Designing a nanobody against an archaeal Aha1-like protein

Target sequence: MEENILKEVARERRLTKIIDSPPDKVFNAWIDPLQLRAWWGPHDFTSREVMIEPRVGGKFSVEMEDEDGRIFPMRGVFHEFQEPSRLVFTTSVIYDPDGRPLEALNTIIFNGKEGGTEVVWAWKAIDPAPTAIVSVALMGFDKVTTDSLSRLSELMTRVSI

Starting nanobody sequence: QVQLVESGGGLVQAGGSLRLSCAASGSILELNVMGWYRQAPGKQRELVAAIAINGVITYADSVKGRFTISRDNAKNTVYLQMNSLKPGDTAVYYCNLQLFRFGDSEHYWGQGTQVTVSS

This is the structural model for those sequences.
């Protein structure tokens, strides 16, 4: 590993997934707490306390639990809420040592496609500090978004007949 | 369980150099930061340098340009090359492993190694 070369961590990403379910059903998976708790988080995690106020200015809150029972809260606020086509909301996590949150802005687009939905999840970190600790927190956030989208696709496939 | 084994401290004259190393063993989560903290008598423990699994580095301002941190990910080992040492660098130096679990973390600490810089 070259000590003089810093590896740039993704501060933003655009993910796309085709889901075999109509846009209104896929959109509802994002705003129904019972559904969201089934798919949000890394593959090894479960979500235990989900609270969603489905409106502009409404709060988003989930407590992710790992295999050891440790709780990782993720919280945010909806900035745009346009059922069934578009959501814009923040997410934040807390990292040590100073407890300052790392925040990201999420834009979710639900495009109807031949009986299914193309979901686009674009996220961008908001002014992340350029430190070793924040770089690892960004890697963790990238994993949450990537795994959650995969789990959503699996959930929607299971309800197909 | 995580164990940290440090080496390399000692006594050196001002302007001299020392190299610290620390090997971590046990169940090491992929998302981690390794680093060095120091504590002088009567002062709080402070970060010296940290290096993430992906190679991103943080230095304290007081050591920039004099200290170099590196890591060997295959061995879970972190190194601190300390050059142009000053009496103000005298402290106990602690190896630190920080394991991240998606917005939370656990810290593991070595036993500490004394670095003494004489005038």

The target is an Activator of Hsp90 ATPase homologue 1/2-like C-terminal domain-containing protein from a Euryarchaeota archaeon. The binder's CDR1 and CDR2 loops start against a target helix bearing A132, S135, V136 and M139, while CDR3 also reaches the target's F45, D66, R70 and F72. Residues are numbered sequentially along each chain, without an antibody scheme, and all substitutions are in the binder. Every structure and outcome here is a model's prediction, plausible but never measured.

1. Problem: What does N54V+V56F, in CDR2, do to the starting design? Solution: It is predicted to be very damaging. N54 originally hydrogen-bonds to the target's S135 and touches M139, while V56 rests on the target's V9, A132 and S135. Valine cannot make that side-chain hydrogen bond, but the model finds no reliable placement for this binder, so the new contacts are unknown.

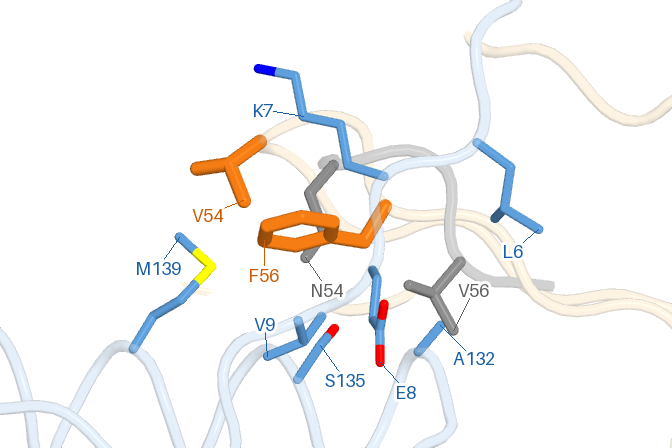
N54V+V56F near the target's V9, A132, S135 and M139, with old side chains gray, new ones orange and target residues blue. In every panel, a dashed line is a polar contact in that particular model; the text follows the consensus of the predictions, so the two can differ.

2. Problem: What about V56F alone? Solution: It is predicted to be tolerated, with no clear gain, and the starting design stays. The ring keeps the target's S135 and trades V9 and A132 for P130 and T131. This suggests that step 1 suffers from N54V, alone or in combination.

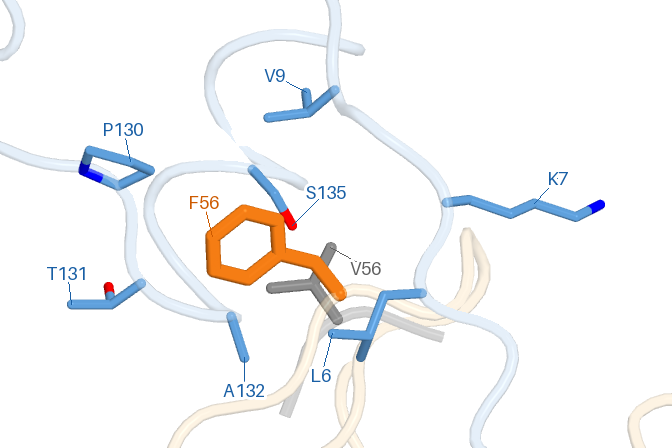
V56F beside the target's V9, P130, T131, A132 and S135.

3. Problem: How does I51P, in CDR2, fare? Solution: The binder is far less likely to bind, by the model. I51 only grazes the target's A132, and the variant cannot be placed with confidence. Proline restricts the backbone and lacks an amide hydrogen, so it may distort the support for CDR2.

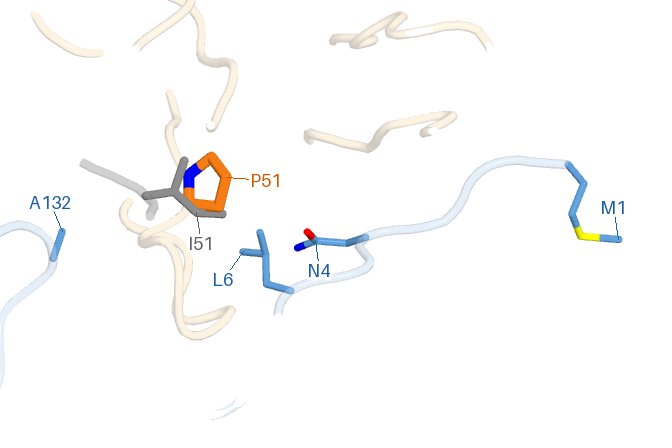
I51P near the target's L6 and A132.

4. Problem: What follows from V56L+D104R, in CDR2 and CDR3? Solution: The modelled interaction gets stronger, making this the best design so far. The binder shifts, and L56 meets the target's A10 in place of V9, A132 and S135. D104 had a salt bridge to the target's R70 and lay against F72, whereas R104 only brushes I71, I94 and Y95. The binder's L47 and T58 gain the target's P130, and T58 bonds to the T131 backbone, while V33, I53 and Q98 lose contacts. Neither substitution can be credited separately.

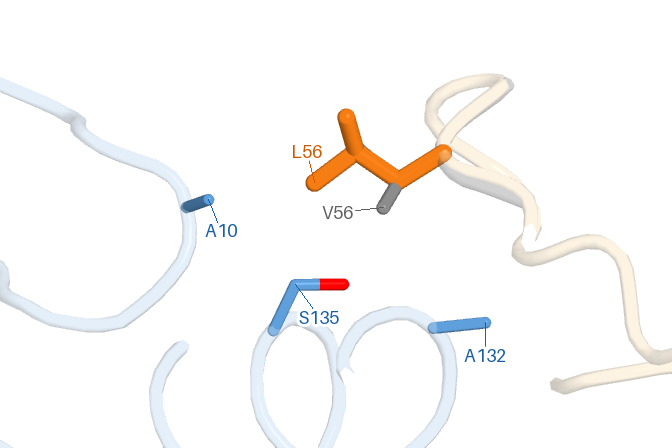
V56L near the target's A10, A132 and S135, with the old binder laid onto the new pose.

5. Problem: What happens with F100N+F102V in CDR3? Solution: This is a much poorer predicted binder. F100 had covered the target's Y95, I133, V136 and A137, and F102 its P42, F45, K143 and V144. No dependable pose emerges with the smaller residues. Losing aromatic cover over this largely nonpolar surface is a likely cause, though either substitution could be responsible.

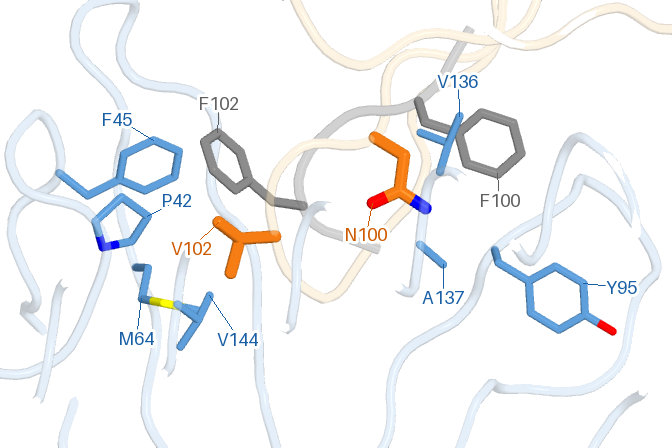
F100N+F102V among the target's P42, F45, Y95, V136, A137 and V144.

6. Problem: What is the effect of L31F, in CDR1? Solution: It is predicted to be very harmful. L31 lies against the target's M139. With phenylalanine the model cannot settle on a binding position, so contacts offer no explanation.

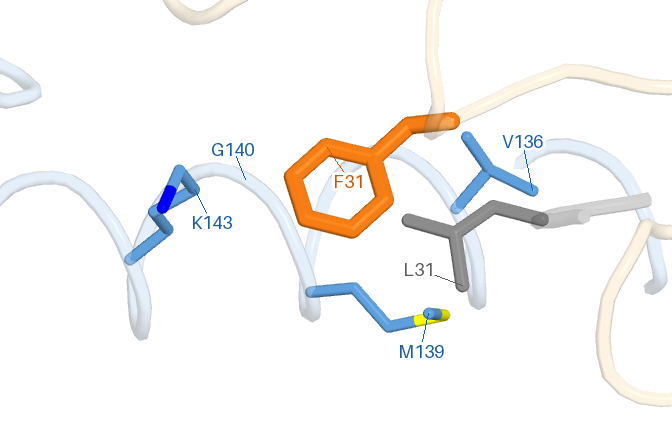
L31F near the target's V136, M139 and K143.

7. Problem: How does G103V, in CDR3, change things? Solution: It is predicted to be highly advantageous and joins the best design so far. Glycine hardly reaches the target's V93, I94, Y95 and F141, while valine sits against V93, G140 and F141, probably filling an empty hydrophobic space. The binder's I53, L56 and R101 gain the target's M139, A132 and F45 respectively, although the P130 contacts and T131 bond from step 4 disappear.

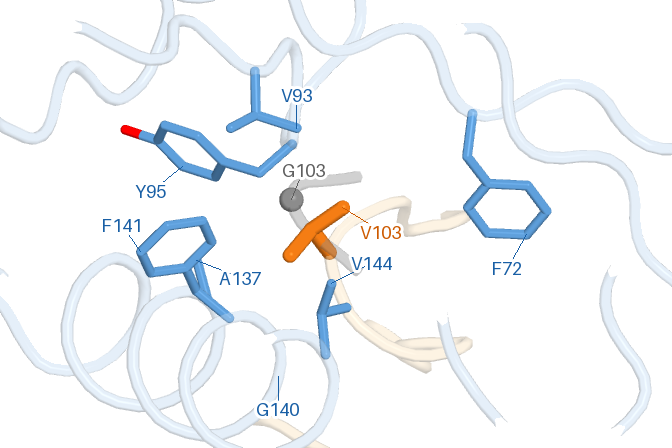
G103V among the target's V93, Y95, G140 and F141.

8. Problem: What does N32F do in CDR1? Solution: The modelled interaction gets much weaker. Both side chains merely skim the target's V136. Elsewhere, despite some new contacts, the binder's S105 loses its hydrogen bonds to the target's Y95 backbone, and F102 leaves the target's K143. The ring may disturb CDR3 indirectly.

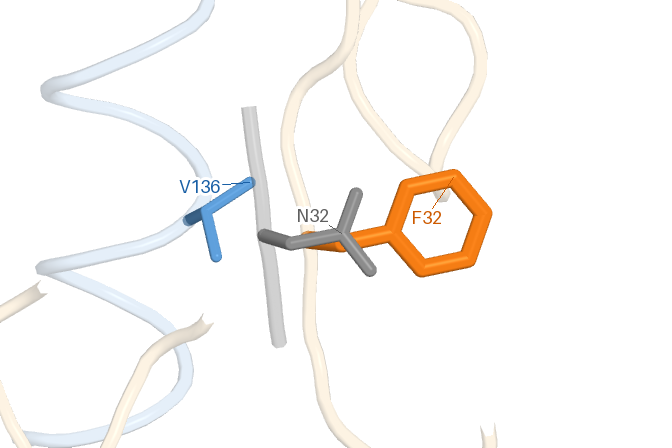
N32F near the target's V136.

9. Problem: And N32Y+I53P, in CDR1 and CDR2? Solution: The pair is predicted to be very damaging. Y32 still only grazes the target's V136, P53 keeps the target's M139, and the binder's L31 gains V136. These contacts do not explain the decline, and the substitutions cannot be separated.

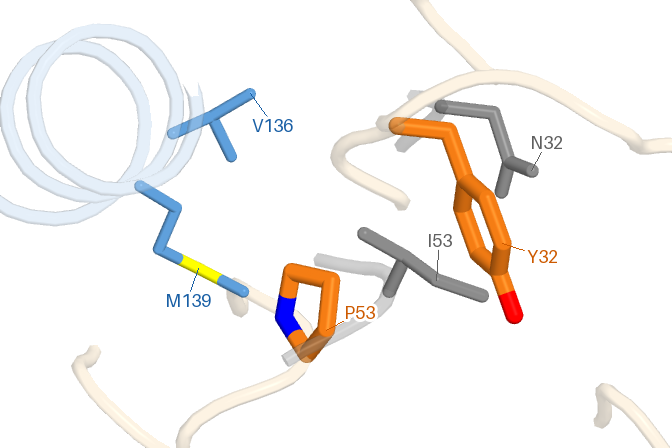
N32Y+I53P near the target's V136 and M139.

10. Problem: How does L31F fare with V103 present? Solution: By the model, this binder is far less likely to bind. F31 touches the target's M139 as leucine does. However, the binder's R101 gives up the target's F45 and F72 while gaining a salt bridge to D68, and F102 loses the target's K143. The cost may lie in this rearrangement of CDR3.

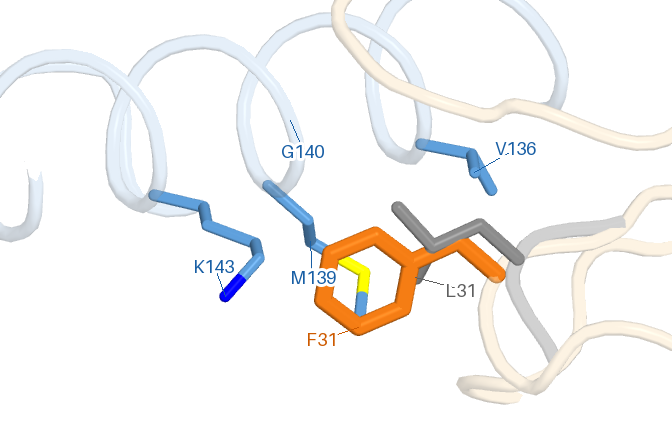
L31F beside the target's V136, M139 and K143.

11. Problem: What comes of V103L? Solution: It makes a much poorer predicted binder. Leucine keeps the target's V93, G140 and F141 and adds V144, while the binder's R101 moves from the target's F45 to R70. The contacts give no clear cause, but extra hydrophobic bulk is evidently not enough.

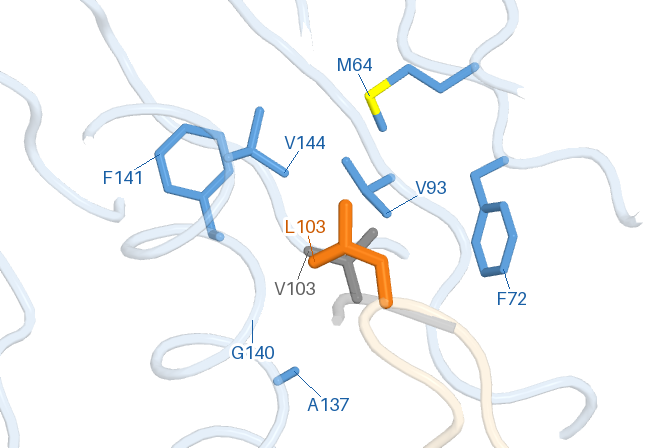
V103L among the target's V93, G140, F141 and V144.

12. Problem: What does L31F+V103Y do? Solution: The pair is predicted to be helpful and gives the best design so far. F31 stays on the target's M139, which the binder's I53 leaves. Y103 keeps the target's V93 and F141, drops G140, and reaches M64, F72, M74 and V144. The binder's L56, F102 and H107 gain the target's V9, G140 and P97 respectively. Since L31F alone hurts in step 10, tyrosine is the likelier source of the gain, though it is never tried alone. Its flat ring may fit this methionine-lined, aromatic pocket in a way leucine cannot.

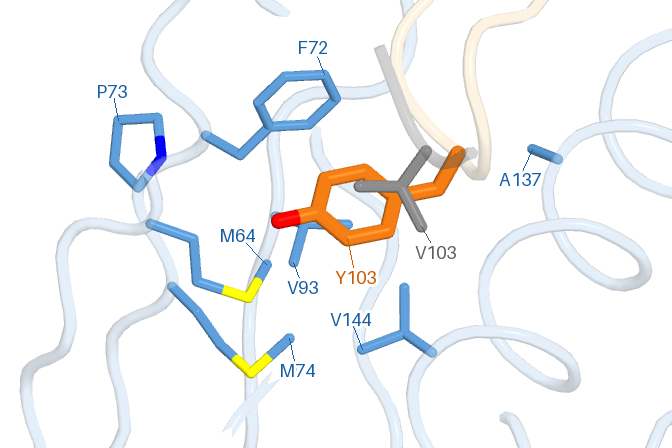
V103Y among the target's M64, F72, M74, V93 and V144.

13. Problem: What is the result of R104L? Solution: The modelled interaction gets weaker. By now R104 lies against the target's R70 and F72 and hydrogen-bonds to the I71 backbone. Leucine retains only F72, which suggests that nonpolar contact alone serves this strand less well.

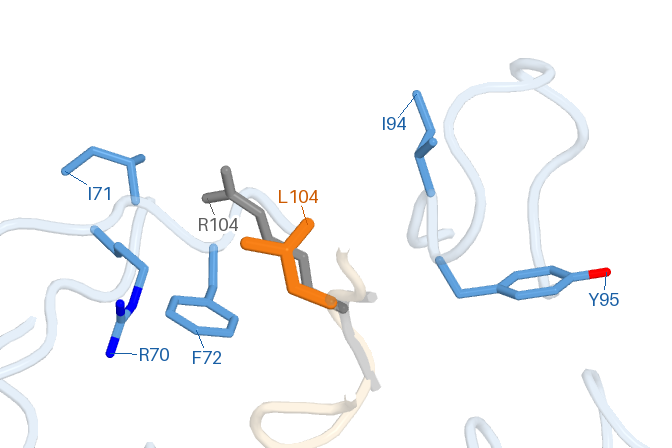
R104L beside the target's R70, I71 and F72.

14. Problem: What if L56V restores the original residue? Solution: It is predicted to be harmless but no improvement, so L56 stays. Valine keeps the target's V9 and A132 and adds S135. The binder's V33 gains the target's A132, while H107 loses P97. With step 2, this marks position 56 as permissive, and hints that D104R matters more in step 4.

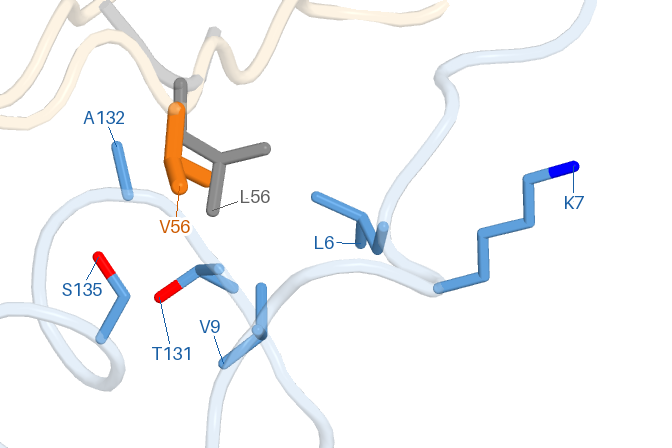
L56V near the target's V9, A132 and S135.

15. Problem: How does R104K compare? Solution: It is predicted to be very harmful. Lysine keeps the bond to the target's I71 backbone and the F72 contact, but loses R70. The binder's Y103 also slips from the target's M64 and M74 and gains I94. Lysine fares worse than leucine, so charge and that bond are insufficient. Arginine's flat guanidinium group may help seat this part of the loop.

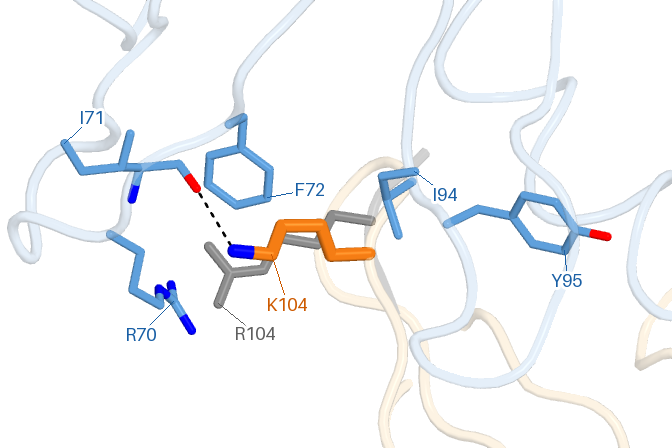
R104K beside the target's R70, I71 and F72.

The best design overall comes from step 12. It carries L31F+V56L+G103Y+D104R and is a far better predicted binder than the start, with a confidently modelled interface.

Final nanobody sequence: QVQLVESGGGLVQAGGSLRLSCAASGSILEFNVMGWYRQAPGKQRELVAAIAINGLITYADSVKGRFTISRDNAKNTVYLQMNSLKPGDTAVYYCNLQLFRFYRSEHYWGQGTQVTVSS

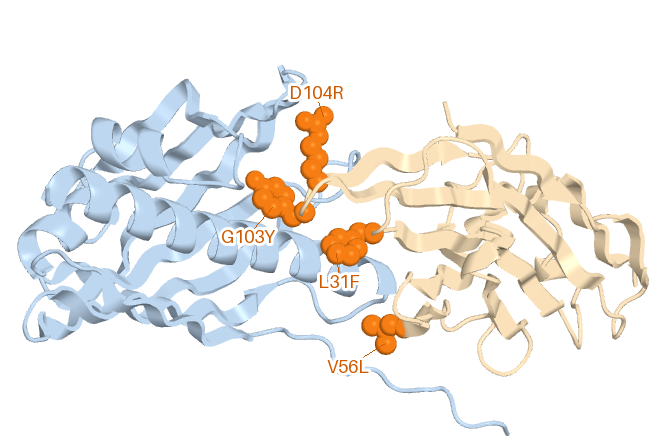
The final complex, with the target pale blue, the binder pale orange and side chains that differ from the start as orange spheres.

For this target, the predictions favor an interface carried by CDR3. They favor aromatic binder residues at 100, over the target's V136 and A137, and at 102, against its P42, F45 and V144. Binder position 103 does well with valine, and better with tyrosine (accompanied by F31) reaching the target's M64, F72, M74 and F141. Arginine is preferred at 104, along the target's R70 to F72. The binder's R101 adds salt bridges to the target's D66 and E67, and S105 bonds to the target's Y95 backbone. Binder position 56 accepts each hydrophobic residue tried.

The predictions disfavor proline at binder position 51, phenylalanine at 32, leucine at 103, leucine or lysine at 104, and L31F without Y103. They also disfavor the pairs N54V+V56F, N32Y+I53P and F100N+F102V.